# Designing a nanobody against an ArsR-type domain

A tryptophan on a strand is the landmark of this site on the HTH arsR-type domain-containing protein from Bacillales. The site also takes in a partly hydrophobic loop near the C-terminus and a helix bearing a glutamate. All structures and binding changes here are computed predictions, not experimental observations.

Target sequence: MLSMMKLLQKNECCVCEFVEIFNIGQSAISQHLRKLKDVGLVRETRKGQWVFYSLNHTSDMYGLVQQILAFIPNQDQRIIALEKQGLRIICE

Starting nanobody: QVQLQESGGGLVQAGGSLRLSCAASGSVSSIDLMGWYRQAPGKEREFVAAIFSPGYINYADSVKGRFTISRDNAKNTVYLQMNSLKPEDTAVYYCAVRLFREPGYRYWGQGTQVTVSS

Folding the sequences together gives this model.
């Protein structure tokens, strides 16, 4: 869950990208995102046929989340690996 | 189960063109993504081009502007039009598919050789 939020610090991601990155079933990824959305830590944005997730910058907890994520290792190599495999989706 | 059949490979001179085809059969409704990868001797397999079910397309930087991926949904076939071929494009080209809700490419073709001579 924290690794997912770390990815969202600099990226928008869809469920299928999290499935690829973490090699975890889609239902488990969707449950994690649902919980994060319900507490207001992430938001959904629909772009065409895809739903993208990002950190919710308007959350009262946004500052605390940013402080916690500062202790999590950079995850950019996971996005780069998706791009090299042609699995990254960038709308717009 | 999904079966993949590649065709269209061969020998061509630099600057020439080839069109690869990959026909999918079996449980084709579960296909989320169809793509092309290639492996040259002594190198790791690398991504070439892919087309997602809704029509979104990715290309490797090395082939942008020269290669075009397309799909015929009625035939469940993906094509790779390769123009302005270079000796560096010489490789075995593989078709691969990903299934909905599953990570990674589940099924791979046997590969078709593309050789570009100078």
């Amino acid at each position: 869950m924290l690794s997912m939020m770390k990815l969202l610090q600099k990226n928008e991601c869809c469920v299928c990208e999290f499935v690829e990155i973490f090699n975890i079933g889609q239902s488990a990824i969707s449950q994690h995102l649902r919980k994060l959305k319900d507490v207001g830590l992430v938001r959904e944005t629909r772009k065409g046929q895809w739903v993208f997730y990002s950190l919710n910058h308007t959350s009262d907890m946004y500052g605390l989340v940013q402080q916690i994520l500062a202790f999590i290792p950079n995850q950019d190599q996971r996005i780069i690996a998706l791009e090299k495999q042609g699995l990254r989706i960038i709308c717009e | 189960q999904v079966q993949l059949q590649e065709s269209g490979g061969g020998l061509v001179q630099a600057g020439g063109s080839l069109r690869l085809s990959c026909a999918a059969s079996g449980s084709v409704s579960s296909i989320d993504l169809m793509g092309w990868y290639r492996q040259a001797p002594g190198k790791e397999r690398e991504f070439v081009a892919a087309i997602f079910s809704p029509g979104y397309i990715n290309y490797a930087d090395s082939v942008k502007g020269r290669f075009t991926i397309s799909r015929d949904n009625a035939k469940n076939t993906v094509y790779l039009q390769m123009n302005s071929l270079k000796p560096e494009d010489t490789a075995v080209y593989y078709c691969a598919v990903r299934l909905f809700r599953e990570p990674g490419y589940r099924y791979w073709g046997q590969g078709t050789q593309v050789t570009v001579s100078s």

Numbering runs sequentially along each chain, not by an antibody scheme, and residues belong to the nanobody unless marked as the target's. At the start, CDR2 covers target W50 and the target's G86–I90 loop, framework residues Y37 and F47 meet target Q85, and CDR3 lies around target E20. Each variant is built on, and compared with, the best design so far, called the parent sequence.

## The CDR3 tip and the CDR2 patch

What does P103A do to a position that rests on target V19, E20 and N23? Predicted binding is essentially unchanged, and the parent sequence stays. Alanine touches only target E20, suggesting that proline's other contacts add little.

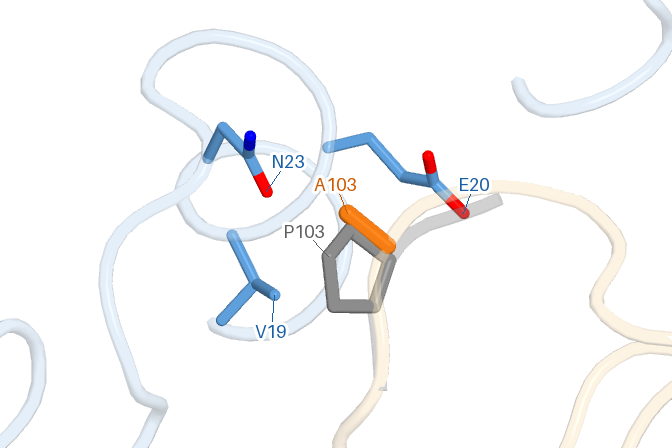
P103A beside target V19, E20 and N23, with the old side chain gray, the new one orange and target residues blue. In every panel, a dashed line is a polar contact in that particular model; only those that persist from model to model count as bonds in the text.

N58 hydrogen-bonds to the backbone of target G86 and R88, and the G104 backbone to target E20. How does N58G+G104Y fare? It brings a large predicted loss. No reliable pose emerges, and either substitution could be responsible.

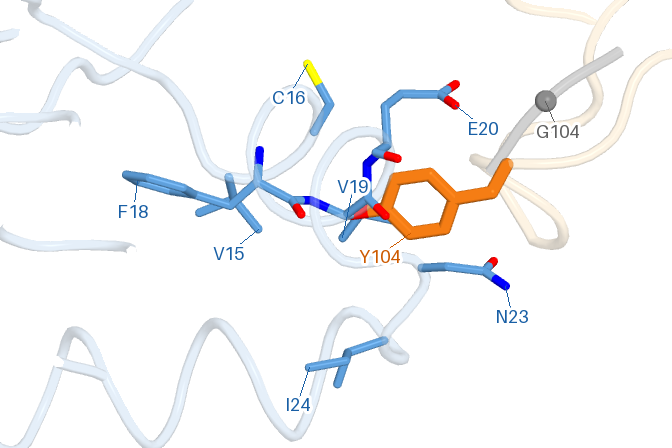
G104Y overlaid on the parent pose, near target V19, E20 and N23.

What about V28T+L33R+Y56H+I57T? Y56 lies against target W50, I89 and I90 and bonds to the last one's backbone, L33 grazes target L87, and the other two make no lasting contact. The predicted loss is large. The complex is too uncertain to interpret, though arginine may be unwelcome beside a leucine.

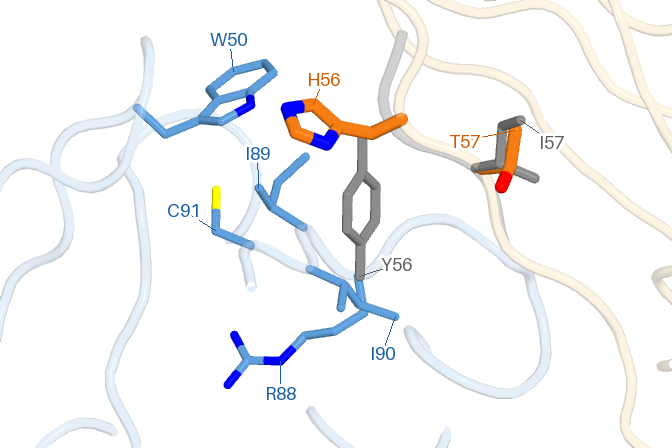
Y56H+I57T with target W50 and R88 through C91.

Does L33V+Y56H matter, at those same contacts with target L87 and the patch around target W50? The prediction hardly moves, so the variant is not kept. V33 settles against target L87, H56 only brushes its neighbors, and Y105 gains a hydrogen bond to the backbone of target Q85. The new contacts may offset the weakened ones.

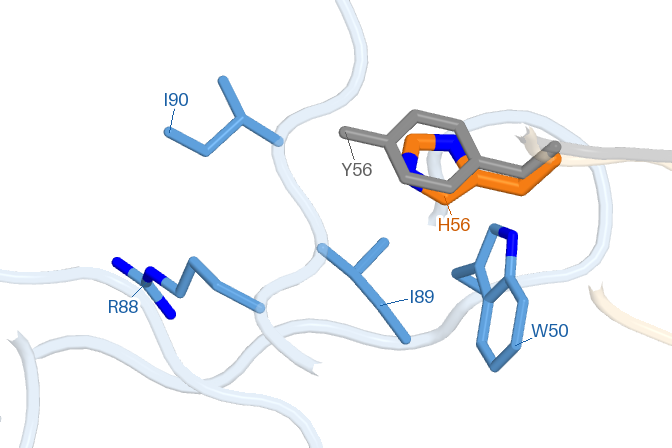
Y56H with target W50, R88, I89 and I90.

F52, P54 and Y56 all press on target W50, while R101 leans on target Q26. What follows from F52W+P54S+Y56H+R101D? The result is a predicted loss, with no dependable structure to show which substitution causes it.

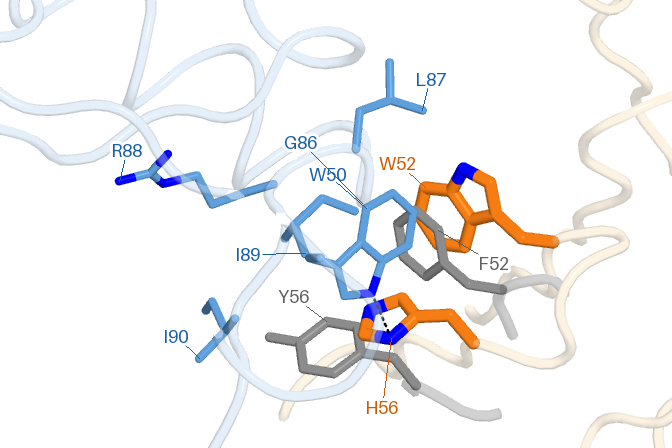
F52W+Y56H with target W50 and G86 through I90.

How does R101S+G104Y affect the residues that meet target Q26 and E20, respectively? A loss is predicted, and the binder's placement is uncertain. Both variants carrying Y104 do poorly, which casts suspicion on the bulky ring without isolating it.

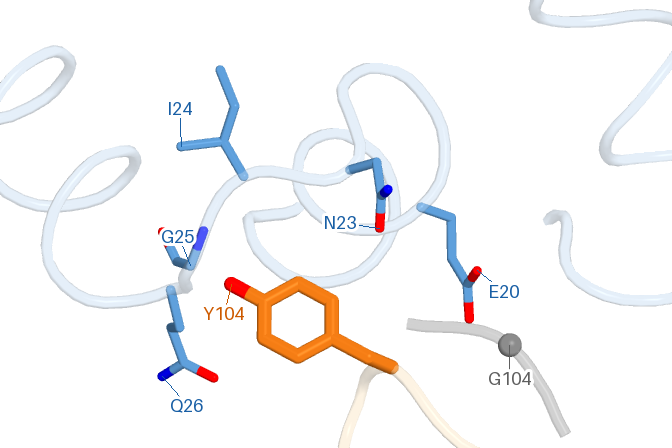
G104Y placed on the parent pose, near target E20 and N23 through Q26.

F52 sits against target W50, L87 and I89, and P103 against target V19, E20 and N23. What happens with F52Y+P103G? There is a large predicted loss and no trustworthy pose. A hydroxyl in a hydrophobic patch or a floppier CDR3 could each be costly.

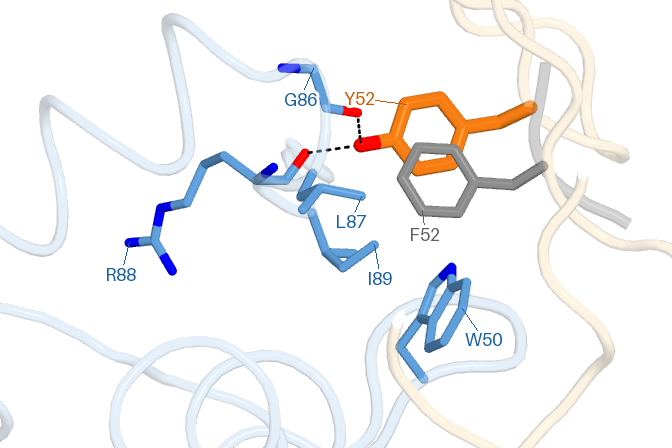
F52Y with target W50, L87 and I89.

And G104E alone, where glycine's backbone bonds to target E20? This single substitution produces a large predicted loss. Its contacts cannot be assigned, but repulsion between the new carboxylate and target E20 is a plausible cause.

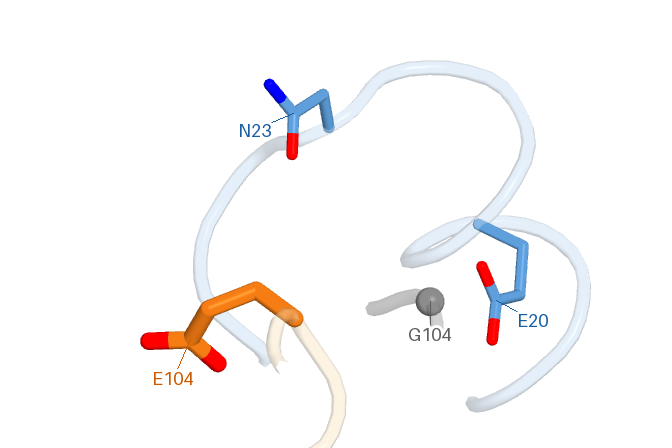
G104E overlaid on the parent pose, beside target E20 and N23.

What does F52W+P54N+Y56H+G104P do, changing the CDR2 residues on target W50 along with the glycine bonded to target E20? It gives a predicted gain and becomes the parent sequence. W52 and N54 keep their predecessors' packing partners, and H56 hydrogen-bonds to target W50. The binder shifts: P104 has no stable contact, R101 leaves target Q26, and R106 forms a salt bridge with target E20. A broader ring, a stiffer loop and the added charge pair may all help, but their shares cannot be separated.

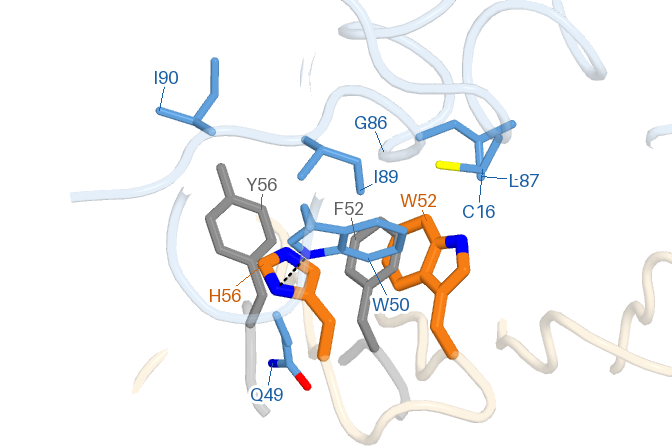
F52W+Y56H with target Q49, W50, L87 and I89.

## Around the target's glutamate and the adjoining loop

L33 now packs against target L87, while R101 has no lasting partner. Where does L33V+R101S lead? It leads to a predicted gain, and both substitutions carry forward. V33 only grazes target L87 and S101 brushes target G25, but P104 now reaches target N23 and I24. Smaller side chains may let CDR3 seat more closely.

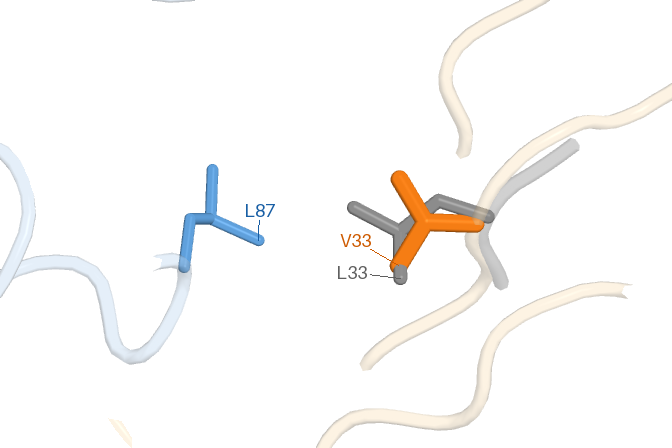
L33V beside target L87.

What comes of W52I+H56G+R98H+P104W? W52 and H56 cover target W50 and I89, R98 pairs with target E20, and P104 rests on target V19, N23 and I24. A large loss is predicted, with no credible pose. Both main patches change at once, so no one substitution can be blamed.

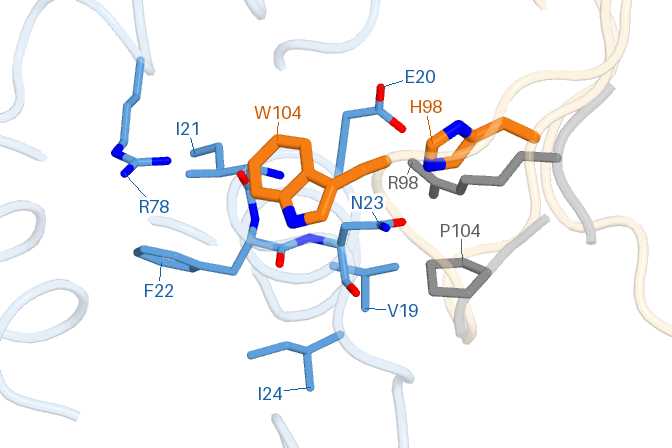
R98H+P104W overlaid on the parent pose, near target V19 through I24.

N58 bonds to the backbone of target G86 and R88, R98 pairs with target E20, E102 meets target G25 and S27, and P103 grazes target N23. How does N58H+R98L+E102D+P103D compare? It shows a large predicted loss. H58 keeps the bond to target G86 alone, L98 cannot form a salt bridge, neither aspartate holds a contact, and H56 loses its bond to target W50. These missing polar links probably outweigh new packing by F100 and Y105.

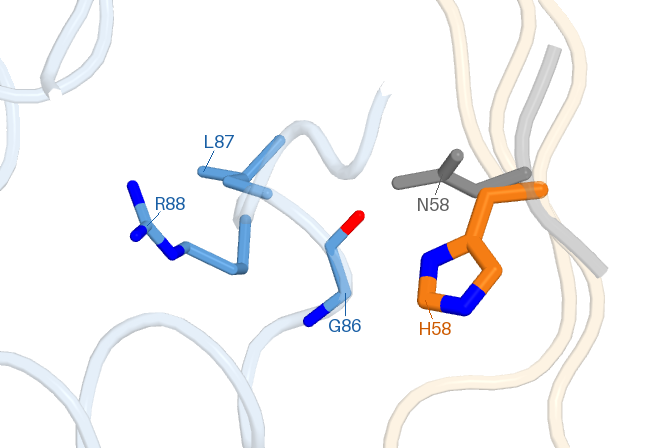
N58H with target G86, L87 and R88.

What if P104G restores glycine where proline lies on target V19, N23 and I24? The reversal causes a large predicted loss. The backbone bond to target E20 returns, but the binder shifts and F100 leaves target Q26. Proline's packing and rigidity seem worth more than that bond.

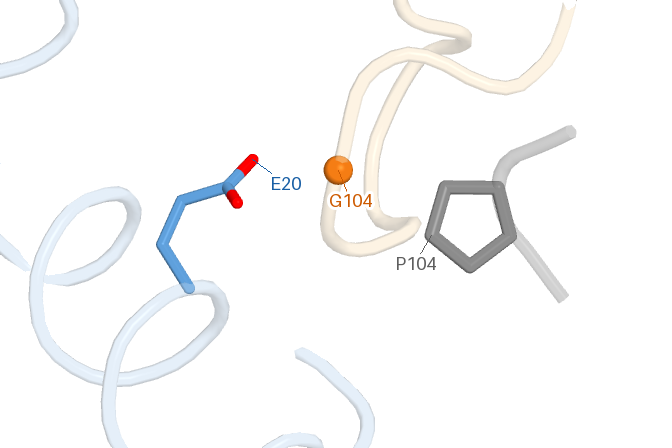
P104G near target E20, with the parent binder laid onto the new pose.

E102 touches target G25 and hydrogen-bonds to target S27. What does shortening it through E102D do? A predicted gain follows, making this the parent sequence. D102 bonds to the backbone of target G25, and R106 adds a hydrogen bond to target N23. Since the charge is unchanged, the shorter reach probably suits this loop.

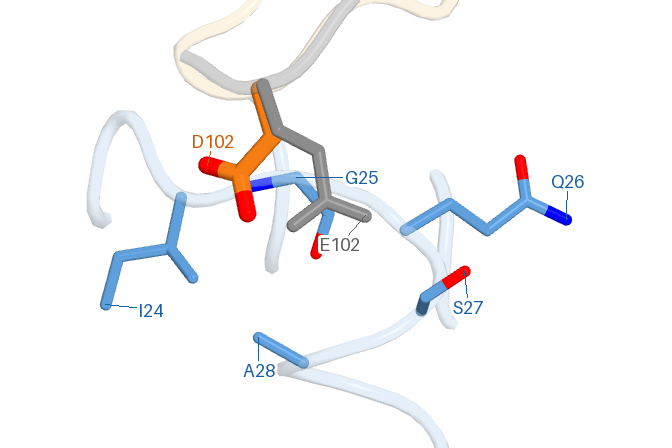
E102D with target I24 through A28.

What is the effect of V28T+V33G+W52F+P104G? V28 has no steady partner, V33 grazes target L87, W52 covers target W50, L87 and I89, and P104 meets target V19, N23 and I24. The predicted loss is large, and the pose is unresolved. P104G is costly alone in an earlier parent sequence and may explain much of this.

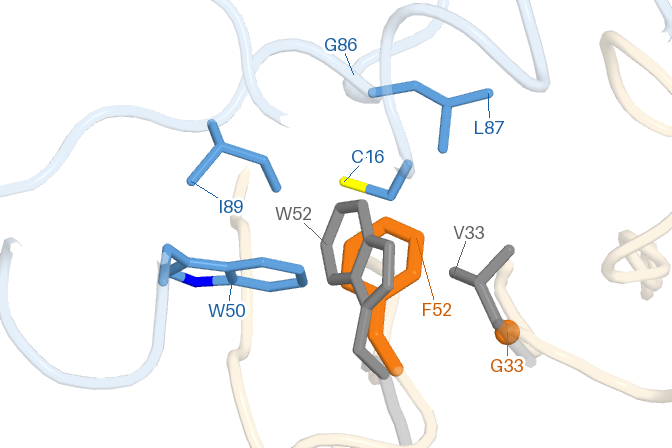
V33G+W52F placed on the parent pose, near target W50, L87 and I89.

## Charged and polar contacts across the site

How does R98Q fare in place of a salt bridge to target E20? It yields a predicted loss. Q98 still hydrogen-bonds to that glutamate, while R106 trades its bond to target N23 for one to target Q85. A neutral amide apparently replaces the positive charge only in part.

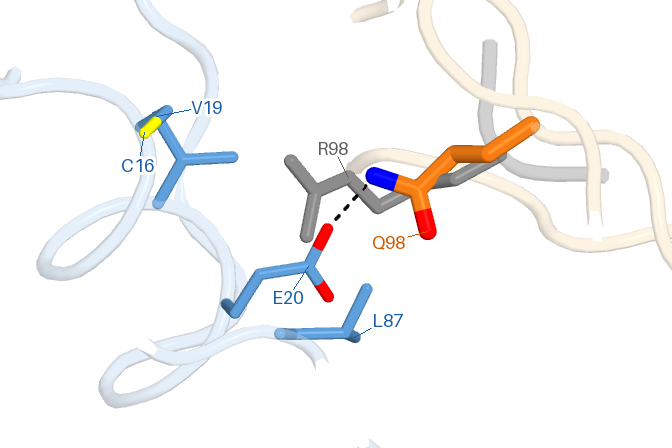
R98Q with target C16, V19, E20 and L87.

N54 lies against target Q49 and W50, its backbone bonded to the former, and F100 touches target Q26. What does N54D+F100I bring? The answer is a large predicted loss. Without a reliable pose, the contacts cannot tell the cost of the added charge from that of the missing ring.

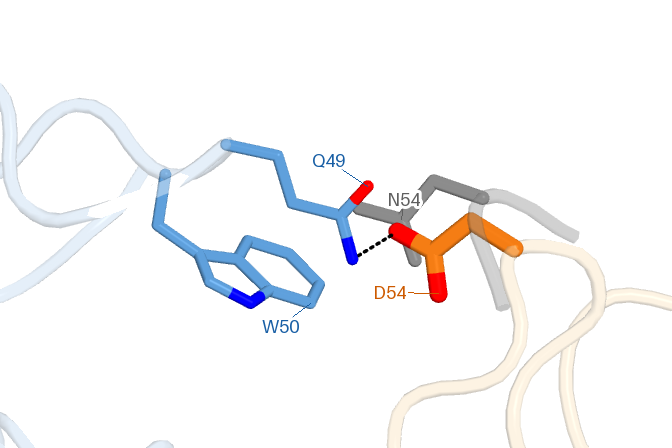
N54D beside target Q49 and W50.

What about R106L, at the arginine linking target E20 and N23? A large loss is predicted. Leucine finds no steady partner, and Y37 stops packing against target Q85. R98 remains at target E20, so one arginine there appears not to do the work of both.

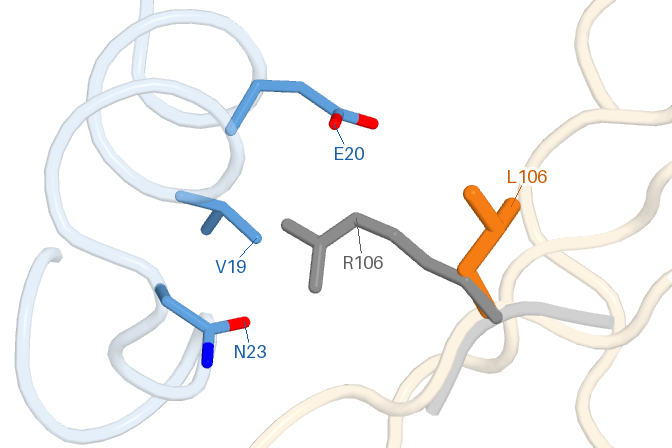
R106L with target V19, E20 and N23.

With D102 in place, how does P104G fare at the contact with target V19, N23 and I24? Again the predicted loss is large. Glycine regains its backbone bond to target E20, but D102 loses its bond to target G25 and F100 leaves target Q26. Proline probably helps position its neighbors.

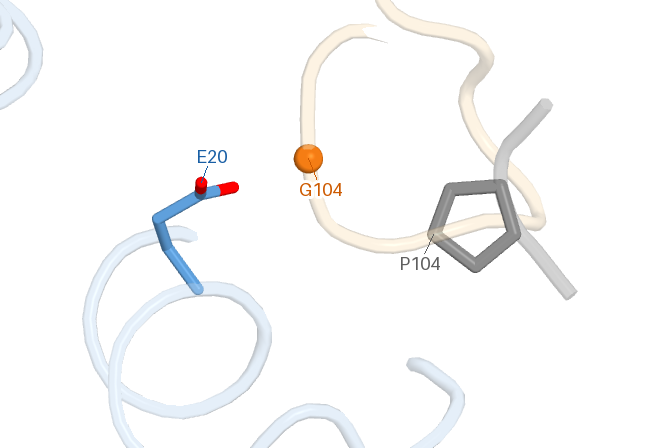
P104G beside target E20, with the parent binder overlaid on the new pose.

## The whole interface

The best design carries L33V+F52W+P54N+Y56H+R101S+E102D+G104P. It shows a large predicted gain over the start, with a confidently modelled interface.

Final nanobody: QVQLQESGGGLVQAGGSLRLSCAASGSVSSIDVMGWYRQAPGKEREFVAAIWSNGHINYADSVKGRFTISRDNAKNTVYLQMNSLKPEDTAVYYCAVRLFSDPPYRYWGQGTQVTVSS

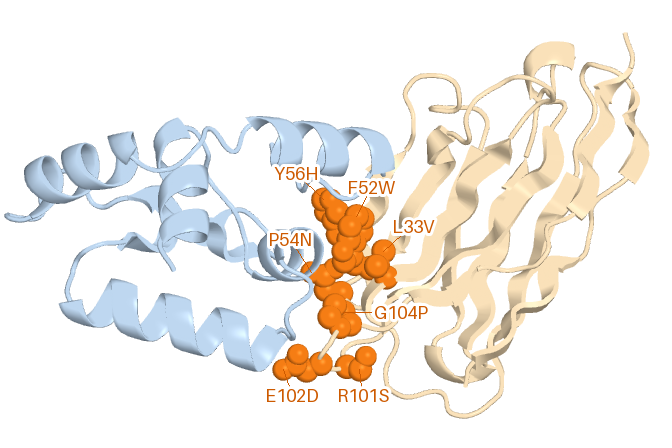
The final complex, with the target pale blue, the binder pale orange and side chains that differ from the start as orange spheres.

Around target W50, L87 and I89, the predictions favor aromatic packing from W52, flanked by polar N54 and H56, although these arrive together and none is tested alone. N58 supplies an amide for the backbone of target G86 and R88. The framework contacts, never varied, are Y37 and F47 at target Q85 and a salt bridge from E44 to target K84.

The clearest preferences lie in CDR3: arginines at 98 and 106 for target E20, a short acid at 102 for the backbone of target G25, and proline at 104 against target V19, N23 and I24. Smaller residues at 33 and 101 are favored as a pair. The predictions argue against removing either arginine, placing glutamate at 104, or restoring glycine there once proline is seated. Bulky aromatics at 104 also look unfavorable, though they appear only alongside other substitutions.